Interviewer: The target is toxin CcdB from Caulobacteraceae.

Target sequence: MIRQYDVFNNPGASTRAKVPYVVVLQSHLFEALPTVVIAPLMRLEQSARASKVLVEVEFAGEGLVVNAAFLSHIEHRELGRSRGSLAAYEDDIRRAIDRLFTGF

Starting minibinder: SKELEEFRKWYLKNWRKGMNEAIKQNPEFKPFLDEVEKMSYEEGLKRLREYAKKHPDRRDLIDLAASRLYYLEYGGGDRDRDRDRDRDRDRDS

Backbone model:
């Protein structure tokens, strides 16, 4: 079962050095759809600038950035096992997506 | 970097694939999205917000469309070439 804010390995193995994970953003309201909405968790080698649609997080002992500018759908079966959750960052992630939607 | 460029290609491929599936289920969304993509960023977002009021159960489509508009406006978070260019030349650079 895939839950909102579950974190998975980036299915694109060749890009995992810069983008190690993806986080599920869509709730299970669309269980009939075979896809989920995700955003990448990215490594930034230098301090990321504050941005309206970036969320700095700590995951698996590492500082990463959720990038809400890169929302996409992927099929459920492309996700492996859950590596953890960013539910603790729900408010920050919701605000980033809202800024995407409101333009502020 | 080359890896981020490769990720952006993967992102766009999956975005288009998911949107095409959504359009199959909601054919009216195709001409709507085509119209919105031709608008300015602010006007496109306004149109998406109006759509959201009529279709509150389609939040995943709305979020994907907003992300696309953001990508078209800012190049997927590549804002350095647009920030502070011509408008801030009277400041520290």
């Amino acid at each position: 079962m895939i839950r909102q804010y579950d974190v998975f390995n980036n299915p694109g193995a060749s890009t995992r050095a810069k983008v190690p994970y993806v986080v599920v953003l869509q709730s299970h309201l669309f269980e009939a759809l075979p896809t989920v909405v995700i955003a990448p968790l990215m490594r930034l080698e230098q301090s990321a600038r504050a941005s309206k649609v970036l969320v700095e997080v700590e995951f698996a002992g590492e500082g990463l950035v959720v990038n809400a500018a890169f929302l996409s759908h992927i099929e459920h079966r492309e996700l492996g096992r859950s590596r953890g959750s960013l539910a603790a960052y729900e408010d920050d992630i919701r605000r980033a997506i809202d800024r995407l939607f409101t333009g502020f | 970097s080359k890896e981020l460029e490769e990720f952006r290609k993967w992102y766009l491929k999956n975005w288009r694939k998911g949107m095409n599936e959504a359009i199959k289920q909601n054919p009216e969304f195709k001409p709507f999205l085509d119209e919105v993509e031709k608008m300015s960023y602010e006007e496109g977002l306004k149109r998406l917000r109006e759509y959201a009021k009529k279709h509150p159960d389609r939040r995943d489509l709305i979020d994907l469309a907003a992300s696309r508009l953001y990508y078209l406006e800012y190049g997927g978070g590549d804002r350095d070439r647009d920030r502070d260019r011509d408008r801030d030349r009277d400041r520290d650079s």

Designer: Every structure and binding outcome here is a computer prediction, not a measurement.

Interviewer: What do the binder substitutions Tyr11Arg and Asp63Val do?

Designer: They are predicted to be advantageous and enter the parent sequence, on which the next round builds. In helix 1, Arg11 keeps tyrosine's contacts with target Phe70 and Ser72, loses Leu71, and adds a backbone hydrogen bond to Ser72. In helix 4, Asp63 only grazes the target, whereas Val63 rests against its Ile97 and Phe101, a nonpolar patch that probably suits valine better. Either substitution could carry the gain.

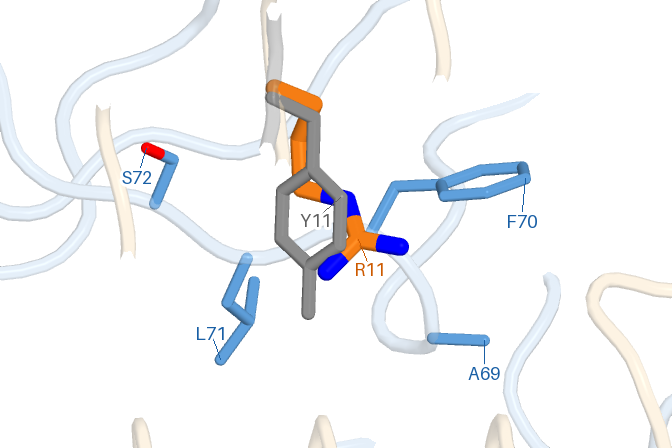
Tyr11Arg, with the old side chain gray, the new one orange, and target Ala69, Phe70, Leu71 and Ser72 blue. The close-ups each come from a single predicted structure, whose polar contacts are dashed; some don't hold up in repeat predictions, and the text doesn't count them.

Interviewer: What about Arg49Tyr and Leu64Pro?

Designer: They bring a large predicted loss. The parent's Arg49, in helix 3, hydrogen-bonds to the backbone of target Phe101, while its Leu64 lies against target Val37, Leu71, Ser72 and His73. The variant cannot be placed reliably, so the cause is unclear.

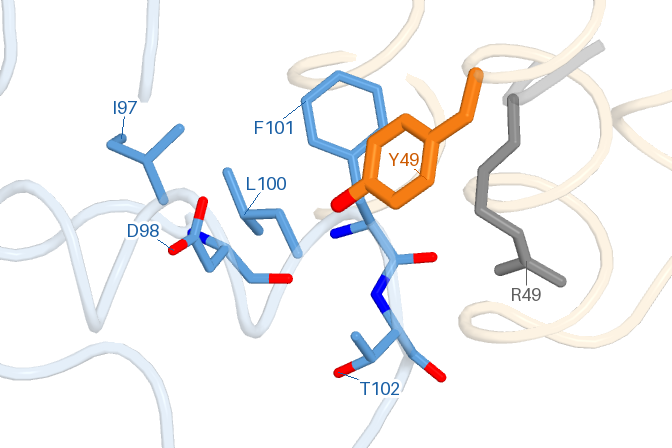
Arg49Tyr, overlaid on the parent's pose, near target Phe101 and Thr102.

Interviewer: And Leu4Lys, Arg11Phe and Gly77Glu?

Designer: This variant scores below the parent sequence. Lys4 loses leucine's contact with target Lys18, perhaps through charge repulsion. Phe11 touches target Phe70 and Leu71 but gives up Ser72, and loop residue Glu77 finds no lasting partner. Binder Glu3 also loses part of its hold.

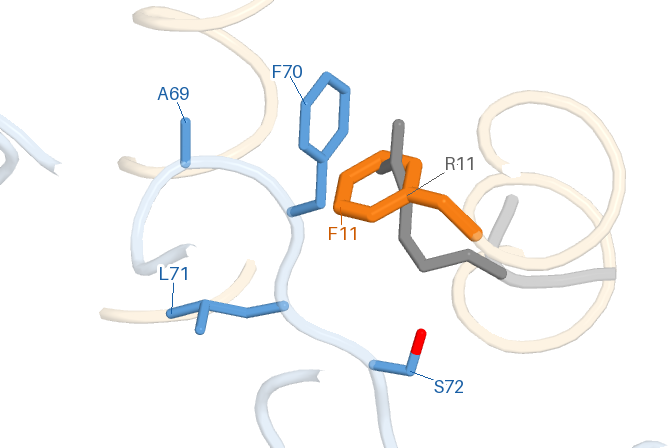
Arg11Phe beside target Phe70, Leu71 and Ser72.

Interviewer: How do Arg11Glu, Gln25Met and Leu45Phe fare?

Designer: They come out far behind in the prediction, with no dependable binding arrangement. Glu11 reverses the charge beside target Phe70 and Ser72, which may matter, but the lightly engaged binder positions 25 and 45 change too.

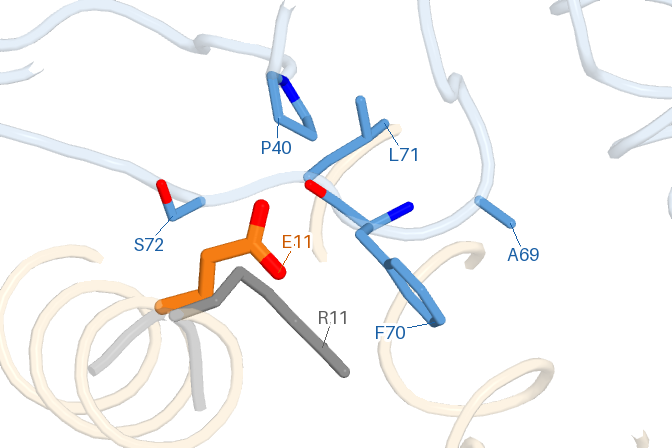
Arg11Glu near target Pro40, Phe70 and Ser72.

Interviewer: What follows from Glu3Leu and Leu64Lys?

Designer: They are predicted to be severely damaging, and the binder's placement becomes uncertain. The parent's Glu3 hydrogen-bonds to the backbone of target Arg16, Ala17 and Lys18, which a leucine side chain cannot do. Lys64 would also bring charge against nonpolar target Val37 and Leu71.

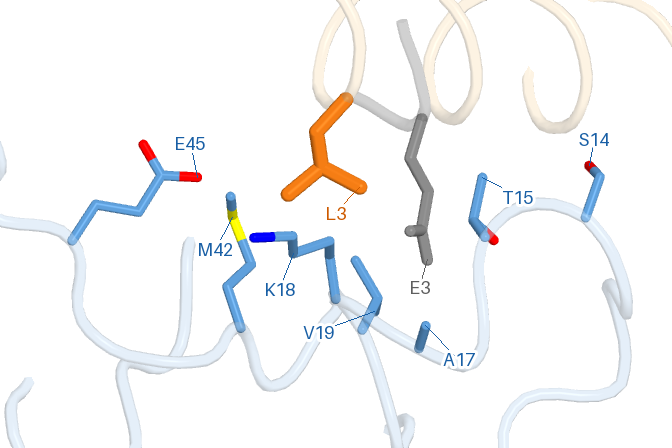
Glu3Leu beside target Thr15, Ala17 and Lys18.

Interviewer: And the round with Leu4Arg, Arg11Leu and Asp60Val?

Designer: It is predicted to be roughly neutral, so the parent sequence stays. Leu11 preserves the contacts with target Phe70 and Ser72, backbone bond included, suggesting that charge is dispensable there. Val60 trades a hydrogen bond to target Gln26 for added packing against its Leu29 and Val37, while Arg4 only skims target Lys18. Gains and losses may cancel.

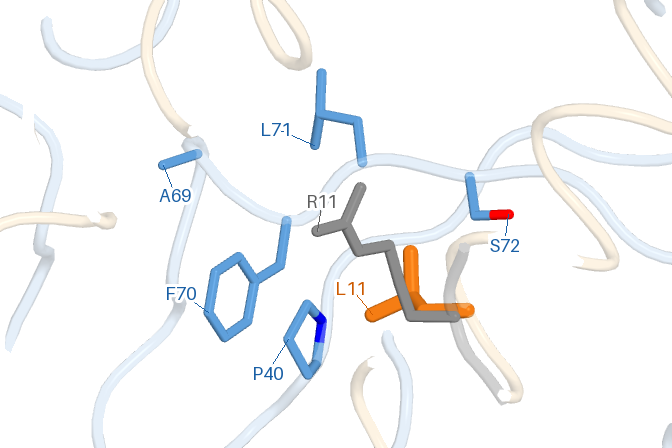
Arg11Leu near target Pro40, Phe70 and Ser72.

Interviewer: What about Arg11Tyr, Pro31Lys and Ser40Asn?

Designer: They score far below the parent sequence. Like phenylalanine, Tyr11 meets target Phe70 and Leu71 but loses Ser72. Binder positions 31 and 40 have no lasting target contact, so suspicion falls on tyrosine, though effects on the fold remain possible.

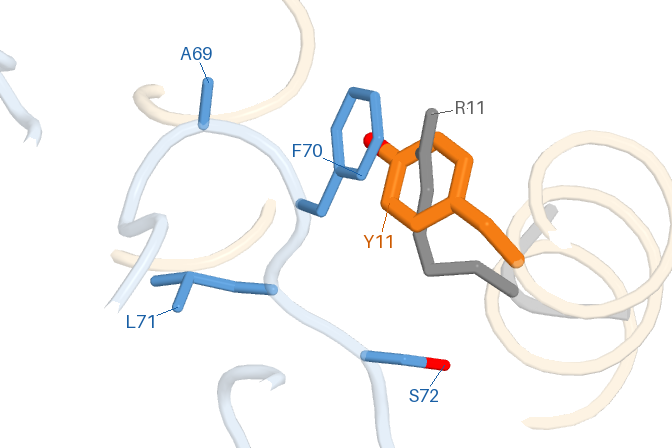
Arg11Tyr beside target Phe70, Leu71 and Ser72.

Interviewer: How about Glu3Arg, Glu21Asp and Arg59Gln?

Designer: They are predicted to be strongly deleterious, leaving no trustworthy pose. The round replaces Glu3, which bonds to the target backbone, Glu21, which touches target Leu33, and Arg59, which forms a salt bridge with target Asp98. Any could contribute.

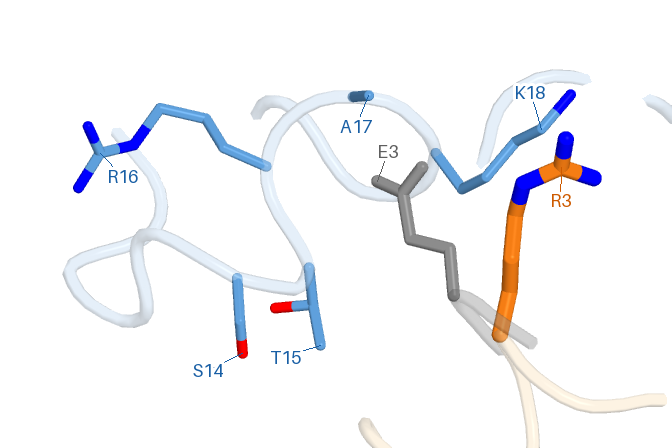
Glu3Arg beside target Arg16, Ala17 and Lys18.

Interviewer: What do Lys17Arg, Leu45Phe and Ile62Pro give?

Designer: A large predicted loss, which the contacts explain poorly. Arg17 gains salt bridges to target Glu75 and Glu78, Phe45 reaches target Phe104, and Pro62 still touches target Phe101. Binder Arg59 and Asp60 lose packing, so proline may disturb that stretch of helix 4.

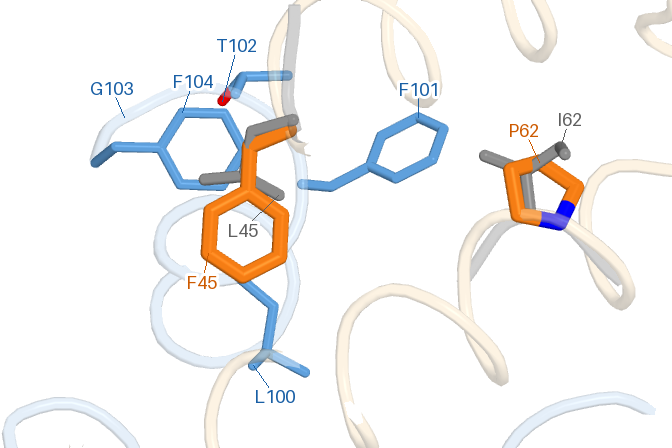
Leu45Phe and Ile62Pro near target Phe101 and Phe104.

Interviewer: And Phe7Asp, Arg8Val and Leu64Ile?

Designer: They come out far behind in the prediction. Phe7 spans target Thr15, Val19, Pro40 and Phe70, but Asp7 keeps only Thr15, plausibly because a small, charged group suits this largely greasy surface poorly. Val8 hardly reaches target Phe70, and Ile64 loses target Leu71 and Ser72.

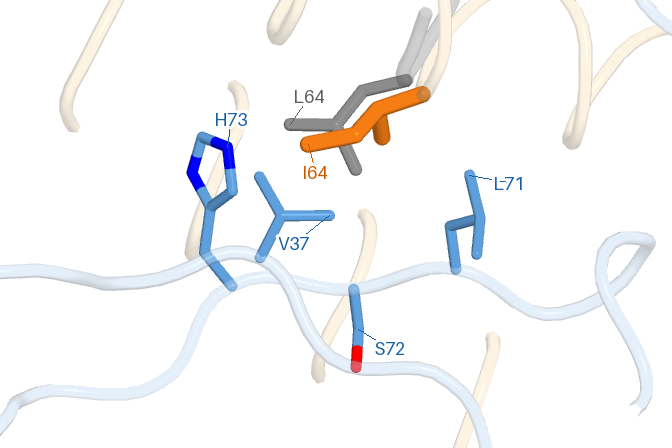
Leu64Ile among target Val37, Leu71, Ser72 and His73.

Interviewer: What happens with Glu42Leu, Ser67Leu and Arg81Gln?

Designer: They are predicted to be very damaging, and no reliable complex emerges. Of the replaced residues, only Ser67 steadily engages the target, hydrogen-bonding to its backbone at Ala68, Ala69 and Leu71. Leucine is bulkier and lacks the hydroxyl, making it the likeliest cause.

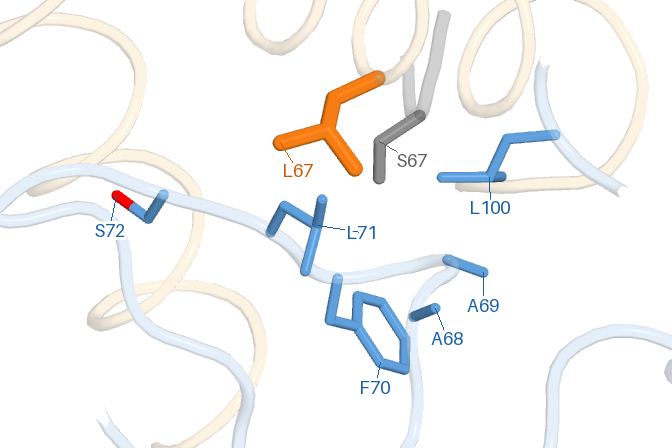
Ser67Leu, overlaid on the parent's pose, near target Ala68, Ala69 and Leu71.

Interviewer: What about Leu4Met, Glu5Lys and Glu37Met?

Designer: They give a predicted gain and join the parent sequence. Met4 keeps leucine's contact with target Lys18 and also reaches target Met42, as a longer, flexible nonpolar chain can. Binder positions 5 and 37 stay off the interface, so Met4 is the plausible contributor, though it is not isolated.

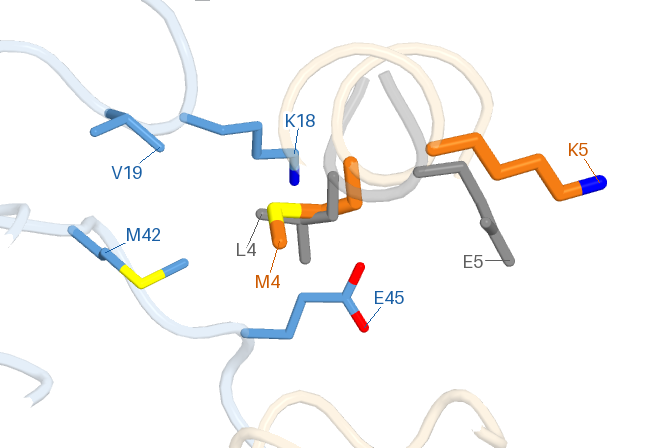
Leu4Met and Glu5Lys with target Lys18 and Met42.

Interviewer: How do Glu42Lys, Arg49Tyr and Leu64Pro fare?

Designer: They score far below the new parent sequence, without a settled pose. Binder position 42 has no steady contact to lose. The others again alter the residues facing target Phe101 and Val37, and their effects remain entangled.

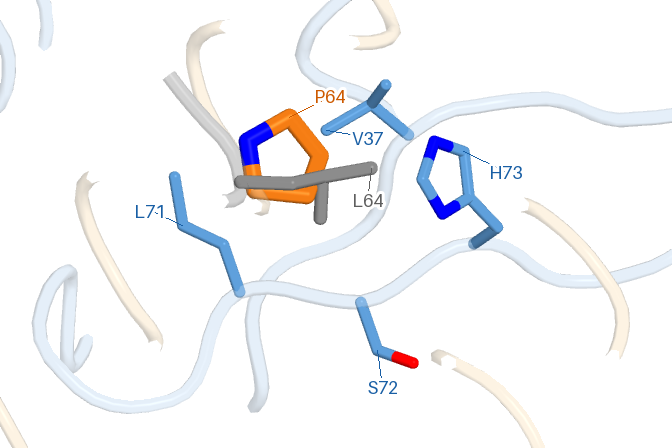
Leu64Pro among target Val37, Leu71, Ser72 and His73.

Interviewer: And Leu64Arg with Ser67Arg?

Designer: The predicted loss is large, and the binding geometry is unresolved. Both original residues sit against target Leu71, with Ser67 also bonding to the target backbone. Long, charged arginines probably fit poorly there.

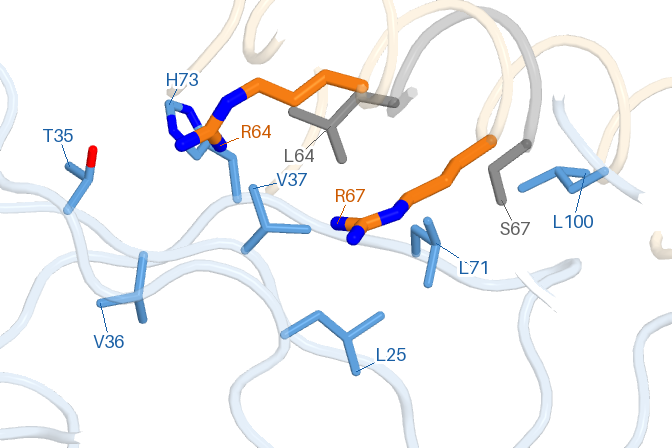
Ser67Arg and Leu64Arg, overlaid on the parent's pose, near target Val37, Leu71 and Leu100.

Interviewer: What do Glu42Lys, Ile62Val and Leu64Pro do?

Designer: They are predicted to be beneficial, and all are carried forward. Val62 retains target Phe101, Pro64 keeps target Val37 while exchanging Leu71 and Ser72 for His73, and Lys42 remains unengaged. The source of the gain is unclear. Since proline can be accommodated at binder position 64, Arg49Tyr becomes the likelier cause of their earlier joint losses.

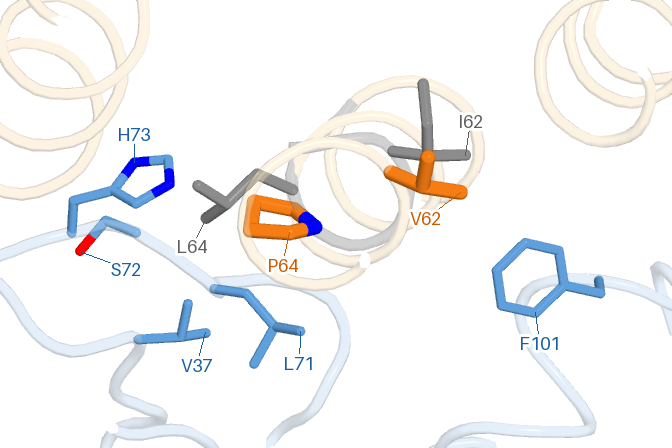
Leu64Pro and Ile62Val near target Val37, His73 and Phe101.

Interviewer: What about Met19Leu and Val62Leu?

Designer: They come out far behind in the prediction. In helix 1, Leu19 largely loses methionine's contact with target His73, while Leu62 still meets target Phe101. Binder Asp60 loses a backbone bond to target His73, but binder Arg11 and Trp15 gain bonds to target Ser72. These mixed shifts hardly explain so large a drop.

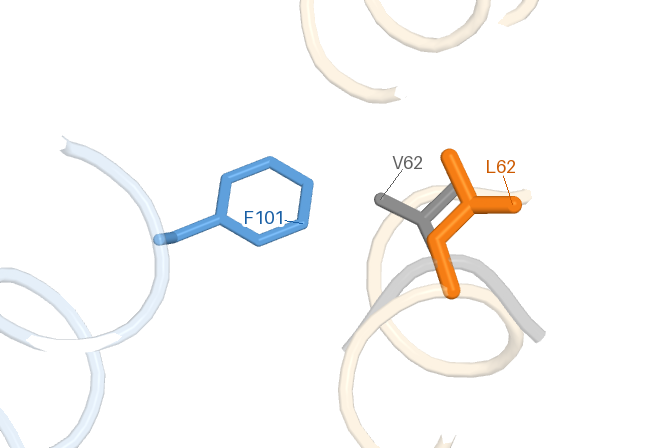
Val62Leu beside target Phe101.

Interviewer: And Ala66Gln with Tyr70Ala?

Designer: They are predicted to be highly deleterious, with no convincing placement. In helix 4, Tyr70 covers target Val53, Ala69 and Leu100, and Ala66 sits against target Phe101. Removing the ring may leave a gap, while glutamine may crowd its neighbours.

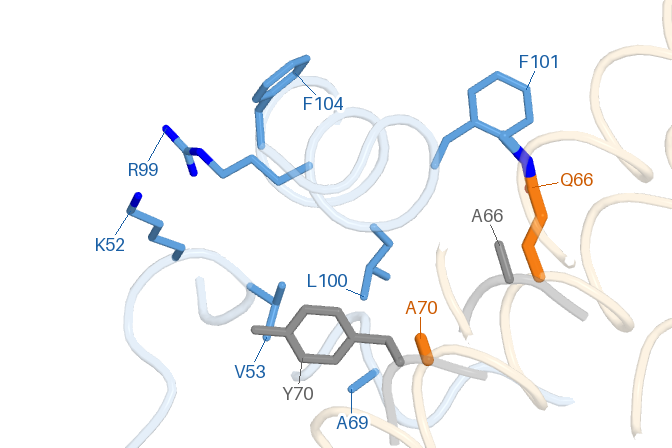
Tyr70Ala and Ala66Gln near target Val53, Ala69, Leu100 and Phe101.

Interviewer: Which design is best overall?

Designer: The one carrying Leu4Met, Glu5Lys, Tyr11Arg, Glu37Met, Glu42Lys, Ile62Val, Asp63Val and Leu64Pro. It scores far above the start, with a confidently predicted interface.

Its sequence: SKEMKEFRKWRLKNWRKGMNEAIKQNPEFKPFLDEVMKMSYKEGLKRLREYAKKHPDRRDLVVPAASRLYYLEYGGGDRDRDRDRDRDRDRDS

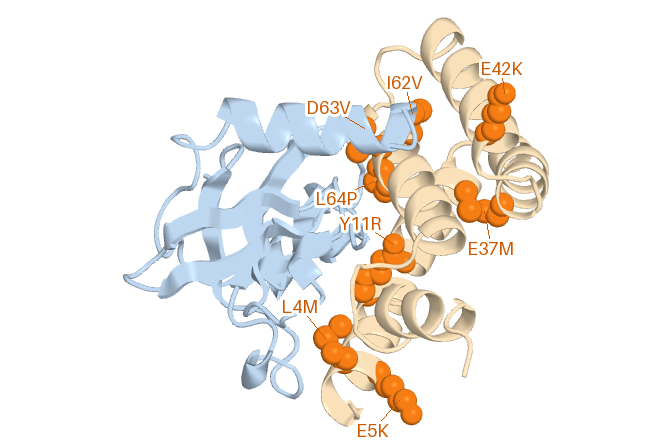
The final complex, with the target pale blue, the binder pale orange and side chains that differ from the start as orange spheres.

Interviewer: What does this target want from a binder?

Designer: The predictions favor nonpolar packing from helices 1 and 4, secured by hydrogen bonds to the target's backbone. Because the substitutions come in groups, each preference is an inference.

On helix 1, they favor Glu3 bonding to target Arg16 through Lys18, Met4 reaching target Met42, and aromatic Phe7 over target Val19, Pro40 and Phe70. Binder position 11 suits arginine or leucine, which both keep contact with target Ser72.

Around target Phe101, they favor the binder's hydrogen-bonding Arg49 and its compact, nonpolar Val62, Val63 and Ala66. Elsewhere on helix 4, they favor proline or leucine at 64 against target Val37, small Ser67 bonding to the target backbone, and Tyr70 covering target Val53 and Leu100.

They disfavor designs that replace binder Glu3, Arg49 or Tyr70, put charge at 7 or 64, place an aromatic or acidic residue at 11, or add bulk at 66 or 67.